# Point mutations in an antibody Fv against PilZ

The antibody Fv covers a patch of strands and adjoining loops on the pilus assembly protein PilZ from Pseudomonadota. Valines, prolines and methionines make much of this surface nonpolar, while lysine, arginine and glutamate side chains and exposed backbone groups offer polar partners.

Target sequence: MTIENENTSTSAQPDKRSEHRTPMKCKLKVSHPSIGDQIVTTRDISDGGVFLLTENIPMPPVGTVVQGQVQGMGETAPVLKMKIVRMEPAGIGLKFIS

Starting Fv: VH: QVQLQESGPGLVKPSETLSLTCTVSGFSIRHHVWHWVRQAPGKGLEWLGVIDYLGSANYNTPFTSRLTISVDTSKNQFSLKLSSVTAADTAVYYCARNTFGGFDHWGQGTLVTVSS VL: EIVLTQSPDFQSVTPKEKVTITCRASQSVYSNLHWYQQKPDQSPKLLIKHASTLESGIPSRFSGSGSGTDFTLTINSLEAEDAATYYCQQFSFLPLTFGQGTKLEIK

Folding the sequences together gives this model.
């Protein structure tokens, strides 16, 4: 399936995307110099992205690349780079980047 | 104290590449995200794209095939290249910083004219 | 892409009047909307953040309201220095988009 790269932003539209979203709840550490380390919960995942429940935690703006690491699987879980592409009151939508 | 300044040629021939650099002073480009915005004479603001310090960029849809934004953290600069320009690309080009609360600092803007 | 439509495009106003400018989004942007002021031959200046939060250094005669798709910028007692073009800008989704602008002139 098409995975959007840094050259497009069509994944920012919430209900018009062709990607299927799977509900998934796990703890994820989100890291960026502007927010430090923040522990958040995923709401759903798709082939190219994830939605994180951040509630009232301030998040950097869309376009920011953050690091994410799944928690609870030992401390060897891989660190993923993700770009914030959508903001909602409940949280942020992110695309995985390599 | 935080200042952004656009620089580059003010005249570009049709079909060539428009190239601009934004120099950031008083603040490290390694924080926040950095934008290019343009404004054709007498027209409104048009968002072109954004880049973070790791070089990850997003572009406005009409520009995805022609626009490249890049960053040079060692020089505290980010740049824009727009290929295959036409007269429709004549505009004032602004660089801007985006923080948690919007585009809080803008360069003064530089007019680029596309003309034979 | 989120289209932001401002109204009016242009308004000629008398000092001391209350001025209202609207911005309508093609879909909900929640409260993720900023307002900018641009005076002739100047760079835009951030006025209002997150629909309603006044930027530091901006006079209190400016205020913003709204959420979802409908937003309003109000100038409660217009001053001559407020002659400018005003833009709304959403930041919920990439690509970021601006309204087409509302130009205010003094009568």
């Amino acid at each position: 399936m098409t995975i959007e790269n840094e050259n497009t932003s069509t994944s920012a539209q919430p209900d018009k995307r062709s990607e299927h979203r799977t509900p998934m709840k796990c703890k994820l550490k989100v890291s960026h110099p502007s927010i430090g380390d923040q522990i958040v919960t995923t709401r759903d995942i798709s082939d190219g992205g994830v939605f994180l429940l951040t509630e009232n935690i301030p998040m950097p703006p869309v376009g920011t690349v953050v690091q994410g690491q799944v928690q609870g699987m030992g401390e060897t879980a891989p660190v993923l780079k993700m770009k914030i592409v959508r903001m909602e009151p409940a949280g942020i939508g992110l695309k995985f980047i390599s | 104290q935080v200042q952004l300044q656009e620089s580059g040629p003010g005249l570009v021939k049709p079909s060539e590449t428009l190239s601009l650099t934004c120099t950031v002073s008083g603040f490290s480009i390694r924080h926040h995200v950095w934008h290019w915005v343009r404004q054709a004479p007498g027209k409104g603001l048009e968002w072109l794209g954004v880049i973070d310090y790791l070089g990850s960029a997003n572009y406005n849809t009409p520009f995805t095939s022609r626009l490249t934004i890049s960053v040079d953290t060692s020089k505290n600069q980010f740049s824009l290249k727009l290929s295959s320009v036409t007269a429709a690309d004549t505009a004032v080009y602004y660089c801007a910083r985006n923080t948690f609360g919007g585009f809080d600092h803008w360069g003064q803007g530089t007019l680029v004219t596309v003309s034979s | 892409e989120i289209v932001l439509t401002q109204s009016p495009d242009f308004q000629s106003v008398t000092p001391k009047e209350k001025v209202t400018i609207t911005c309508r989004a093609s879909q909900s942007v929640y409260s993720n909307l900023h307002w900018y002021q641009q005076k002739p031959d100047q760079s835009p200046k951030l006025l209002i953040k997150h629909a309603s939060t006044l930027e530091s250094g901006i006079p209190s005669r400016f205020s913003g309201s709204g959420s979802g798709t409908d937003f309003t910028l109000t100038i409660n007692s217009l001053e001559a220095e407020d002659a400018a073009t005003y833009y709304c800008q959403q930041f919920s989704f990439l690509p970021l988009t601006f309204g087409q602008g509302t130009k205010l002139e003094i009568k």

Residues are numbered sequentially along each chain, not by an antibody scheme, and binder residues are labelled VH or VL. Each mutant is compared with the template, the best design up to that point. All structures and binding outcomes here are computed, and none is measured.

## VL S92Y

VL Ser92, in CDR-L3, forms a backbone-to-backbone hydrogen bond with target Met87. Replacing it with tyrosine is predicted to weaken binding. The mutant cannot be placed reliably on PilZ, so its contacts are unknown. A large ring may be hard to accommodate where the two backbones meet.

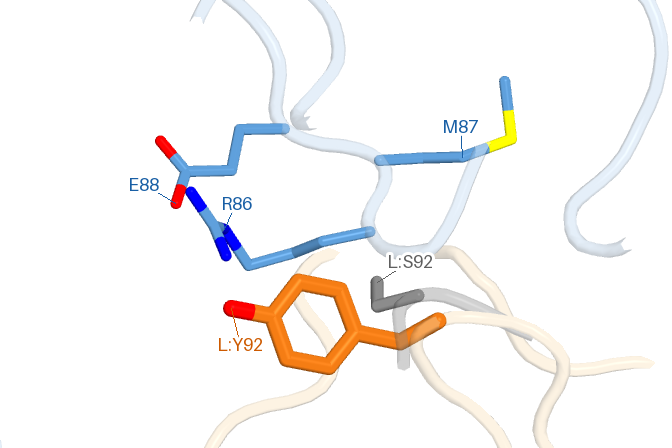
VL S92Y, with the old side chain in gray, the new one in orange, and target Arg86, Met87 and Glu88 in blue. These views use one predicted model apiece and draw its polar contacts as dashes; only those that persist from model to model count as bonds in the text.

## VH V33E

VH Val33, in CDR-H1, rests against target Thr64. With glutamate here, predicted binding is weaker, and no dependable model of the complex emerges. One plausible cost is the exchange of a compact nonpolar contact for a charge that prefers water.

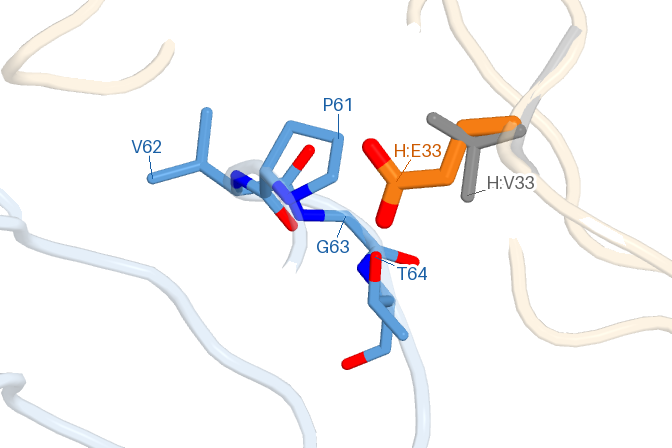
VH V33E laid onto the template's pose, beside target Pro61, Val62, Gly63 and Thr64.

## VH A57L

In CDR-H2, VH Ala57 hydrogen-bonds through its backbone to target Lys83. The leucine mutation is predicted to weaken binding and leaves the binding geometry uncertain. Leucine has the same backbone groups, so any harm presumably comes from its larger side chain.

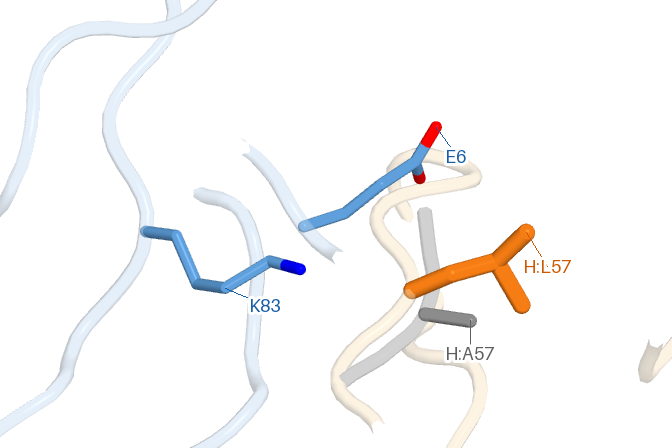
VH A57L superimposed on the template's pose, with target Glu6 and Lys83.

## VH V33A

Alanine trims two methyl groups from VH Val33, the neighbour of target Thr64. The mutant is expected to bind more weakly than the template. Its contacts cannot be assigned, but the alanine and glutamate results together suggest that valine's branched, nonpolar shape suits this spot.

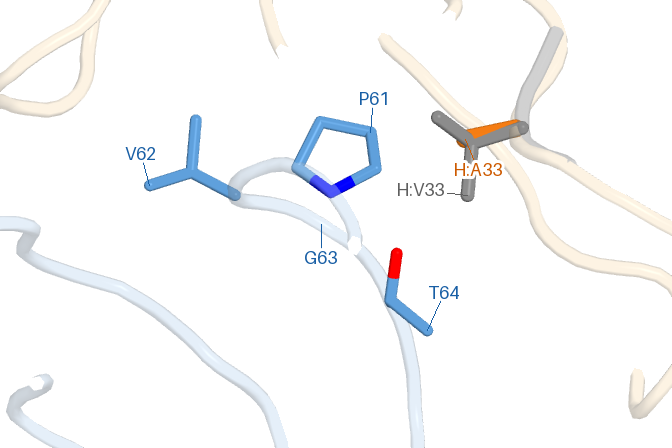
VH V33A laid onto the template's pose, near target Pro61, Val62, Gly63 and Thr64.

## VH A57E

Glutamate puts a negative charge at VH Ala57, whose backbone bonds to target Lys83. This mutation is predicted to weaken binding. The modelled complex is too uncertain to establish a salt bridge, and a nearby lysine is apparently not enough to make an acid useful.

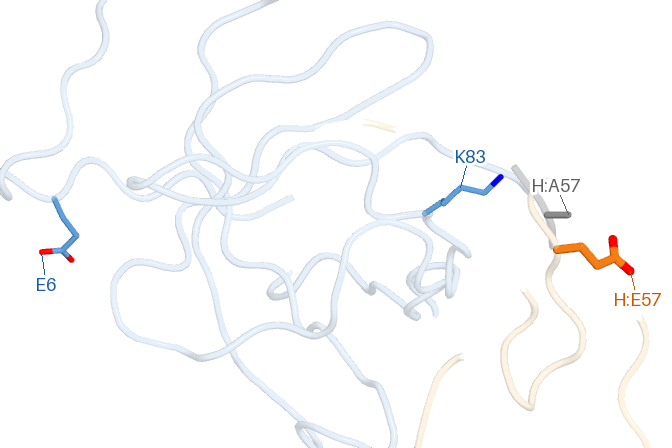
VH A57E with target Glu6 and Lys83.

## VH A57H

Histidine brings a polar ring to VH Ala57, beside the same backbone bond to target Lys83. Predicted binding weakens, with no trustworthy placement of the Fv. Since aliphatic, acidic and aromatic replacements all fall behind alanine, size or loop conformation seems the likeliest constraint.

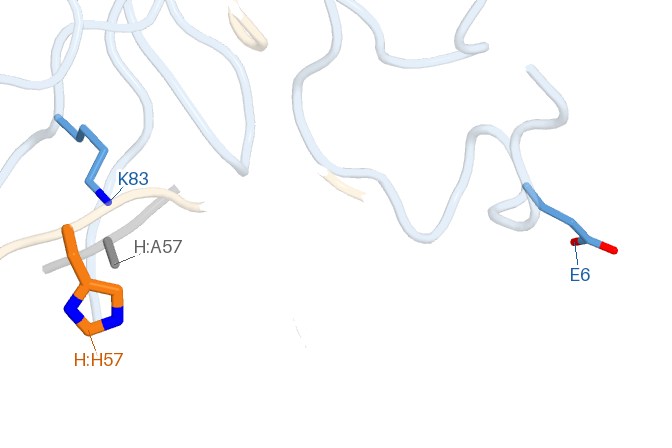
VH A57H with target Glu6 and Lys83.

## VL S92I

Isoleucine replaces VL Ser92, the backbone partner of target Met87. The prediction is for weaker binding, and the mutant's interface is unresolved. Like tyrosine, isoleucine adds bulk and removes the hydroxyl close to the backbone, and either change could matter.

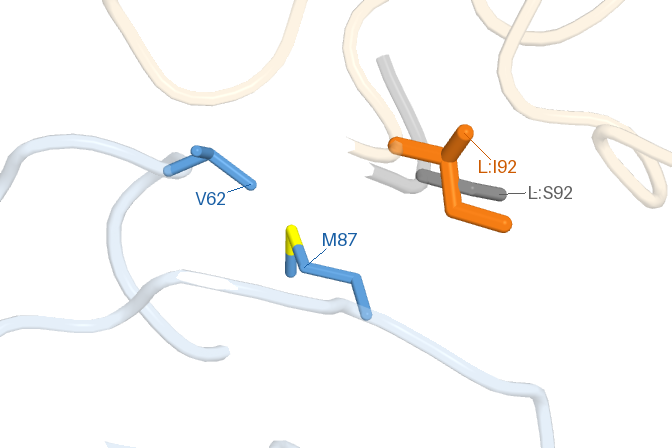
VL S92I with target Val62 and Met87.

## VL L96I

VL Leu96, in CDR-L3, only grazes target Val62. Its isomer isoleucine is predicted to weaken binding, so the starting Fv remains the template. No reliable complex is obtained, and the marginal original contact does not explain the loss.

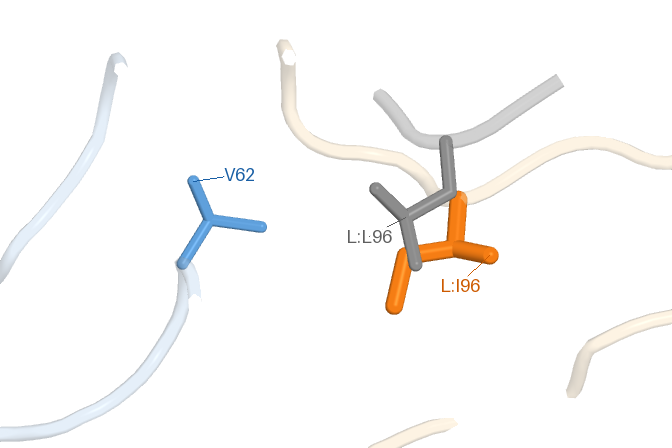
VL L96I with target Val62.

## VH N58D

VH Asn58, in CDR-H2, lies against target Lys83 and hydrogen-bonds to it. Changing it to aspartate is predicted to strengthen binding greatly, and this mutant becomes the template.

VH Asp58 stays against target Lys83 and now forms salt bridges with both that residue and target Lys95. Aspartate has nearly the shape of asparagine, so the gain probably comes from adding a complementary charge without needing more room. The contrast with VH A57E suggests that the acid must be precisely placed.

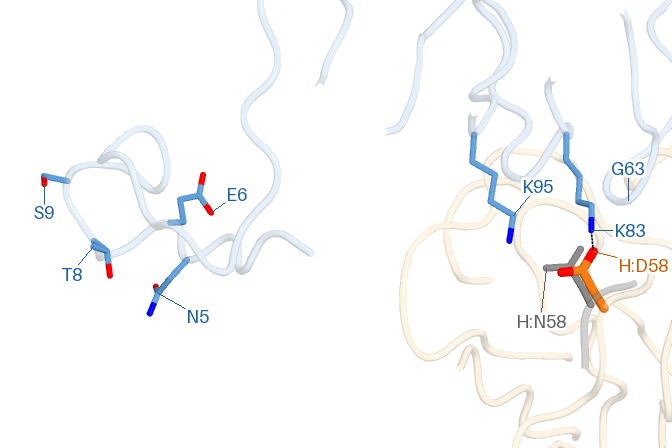
VH N58D with target Lys83 and Lys95, along with Asn5, Glu6, Thr8, Ser9 and Gly63.

## VH S56Y

VH Ser56 supplies another CDR-H2 hydrogen bond to target Lys83. Tyrosine at this position is predicted to weaken binding severely. The ring reaches target Val65, Lys81 and Ile97, but the bond to Lys83 is gone. The added packing seems a poor substitute for a short polar side chain that helps hold the lysine.

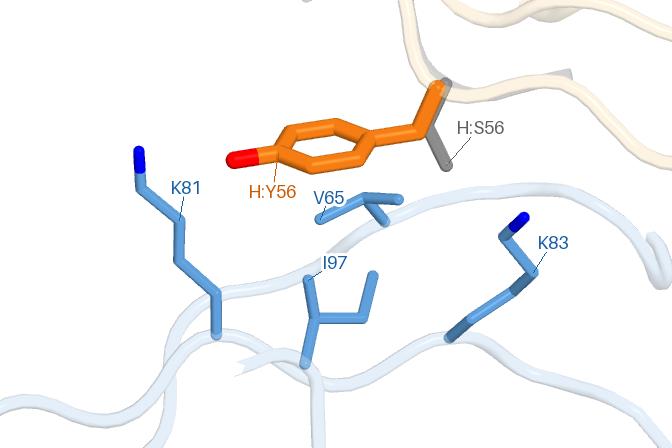
VH S56Y with target Val65, Lys81, Lys83 and Ile97.

## VL S92F

Phenylalanine takes the place of VL Ser92, opposite the backbone of target Met87. Computed binding is weaker than the template's. VL Phe92 keeps the backbone hydrogen bond and adds contacts with target Arg86 and Met87, so the contacts alone do not account for the result. Taken with tyrosine and isoleucine, it points to a preference for serine's small size or its hydroxyl.

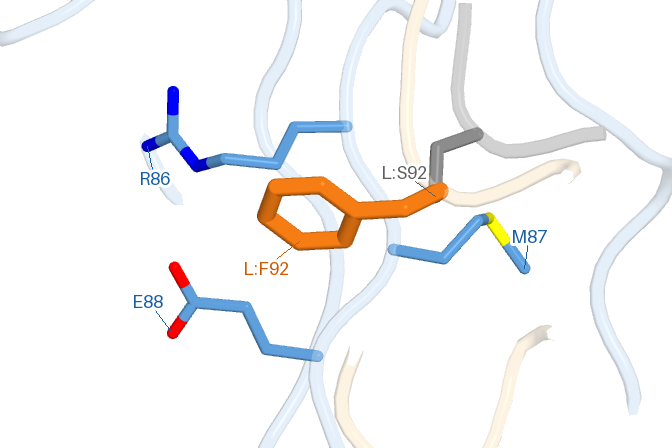
VL S92F with target Arg86, Met87 and Glu88.

## VH N98E

VH Asn98, in CDR-H3, sits against target Pro61. Mutation to glutamate brings a large predicted weakening of binding. VH Glu98 still touches the proline but gains no salt bridge to the target. A carboxylate beside a nonpolar ring probably gives up favorable contact with water and receives little in return.

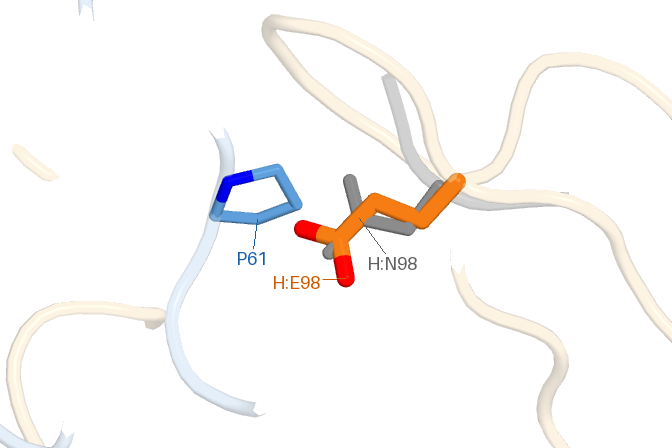
VH N98E with target Pro61.

## VL F93A

VL Phe93, in CDR-L3, leans on target Arg86. Cutting it back to alanine is predicted to strengthen binding, and the mutation joins VH N58D in the template.

VL Ala93 makes only glancing contact with target Val85 and Arg86, but neighbouring VL Ser92 gains a further hydrogen bond to the backbone of target Met87. Removing the ring may let the loop settle better against the target strand, outweighing the lost packing.

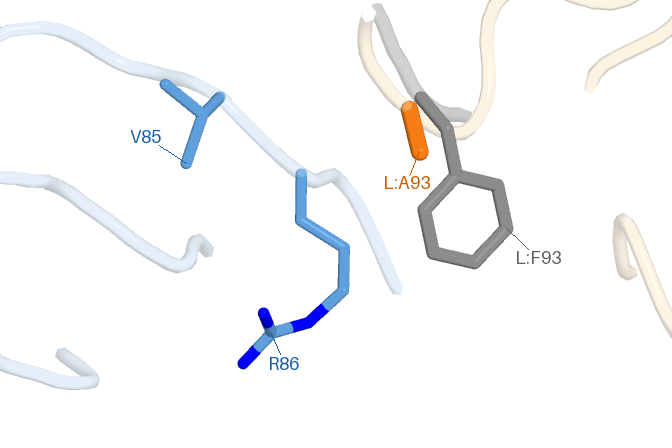
VL F93A with target Val85 and Arg86.

## VH V33A, revisited

In the current template, VH Val33 contacts target Gly63 as well as Thr64. Shortening it to alanine is predicted to weaken binding sharply, and the Fv again has no well-defined position on PilZ. The gains elsewhere do not appear to make this small nonpolar contact dispensable.

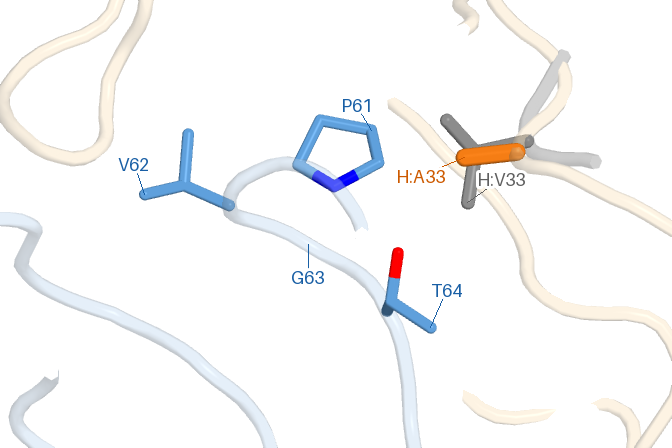
VH V33A with target Pro61, Val62, Gly63 and Thr64.

## VL N32Y

VL Asn32, in CDR-L1, hydrogen-bonds to the backbone of target Met87. With tyrosine in its place, predicted binding strengthens, and the mutation is kept.

VL Tyr32 lies across target Met87, Glu88 and Pro89, and its hydrogen bond goes to the backbone of Glu88. Tyrosine probably suits this site because it covers more surface while still providing a polar link to the main chain. VH S56Y, by comparison, adds a ring without replacing the bond it removes.

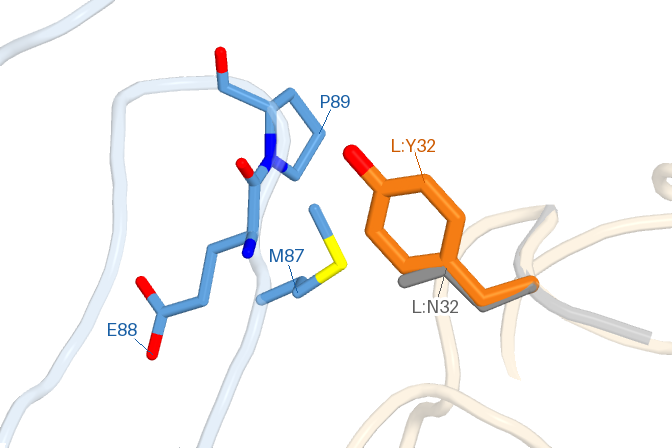
VL N32Y with target Met87, Glu88 and Pro89.

## VH N58D with VL N32Y/F93A

The best design of the series combines VH N58D with VL N32Y/F93A. It is predicted to bind far more strongly than the starting Fv, and its interface is modelled with confidence.

Final Fv: VH: QVQLQESGPGLVKPSETLSLTCTVSGFSIRHHVWHWVRQAPGKGLEWLGVIDYLGSADYNTPFTSRLTISVDTSKNQFSLKLSSVTAADTAVYYCARNTFGGFDHWGQGTLVTVSS VL: EIVLTQSPDFQSVTPKEKVTITCRASQSVYSYLHWYQQKPDQSPKLLIKHASTLESGIPSRFSGSGSGTDFTLTINSLEAEDAATYYCQQFSALPLTFGQGTKLEIK

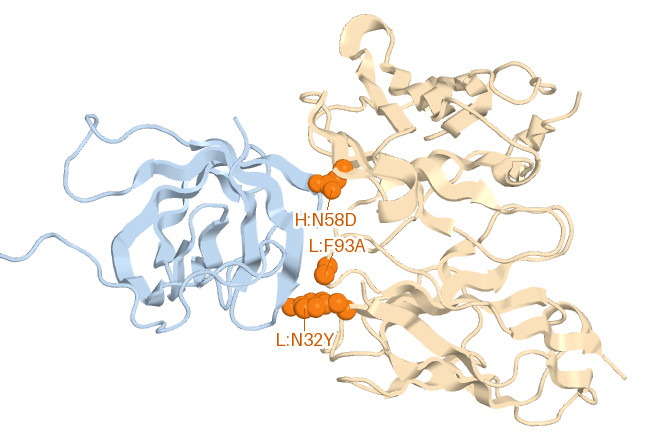
The whole final complex, with PilZ in pale blue, the Fv in pale orange, and the side chains of VH N58D and VL N32Y/F93A as orange spheres.

## What PilZ wants from a binder

At target Lys83 and Lys95, the predictions favor a compact, polar CDR-H2. VH Asp58 pairs with both lysines and gives the largest predicted gain, while VH Ser56 and the backbone of VH Ala57 hydrogen-bond to target Lys83. Both of these neighbours are best left small.

From target Val85 to Pro89, the predictions favor hydrogen bonds to the backbone. These come from VL Ser92, VL Leu94 and VL Tyr32, which bond to target Met87, Val85 and Glu88 respectively. Tyrosine is preferred to asparagine at VL position 32, whereas alanine is preferred to phenylalanine at VL position 93.

From target Met59 to Thr64, uncharged packing is favored, with VH Val33 on target Thr64, VH Asn98 on target Pro61, and leucine rather than isoleucine at VL position 96. The final interface also includes VH Phe100 on target Met59 and Pro60, VH His31 on target Pro33, VH Asp52 on target Val65, and VL Tyr30 on target Glu88 and Pro89, although no mutant tests these positions.

The predictions argue against bulky side chains at VH positions 56 and 57 or VL position 92, glutamate at VH positions 33, 57 or 98, and trimming VH Val33. In this series, they favor added charge where it meets opposite charges without added bulk, and an added ring where it also supplies a hydrogen bond in place of the one it removes.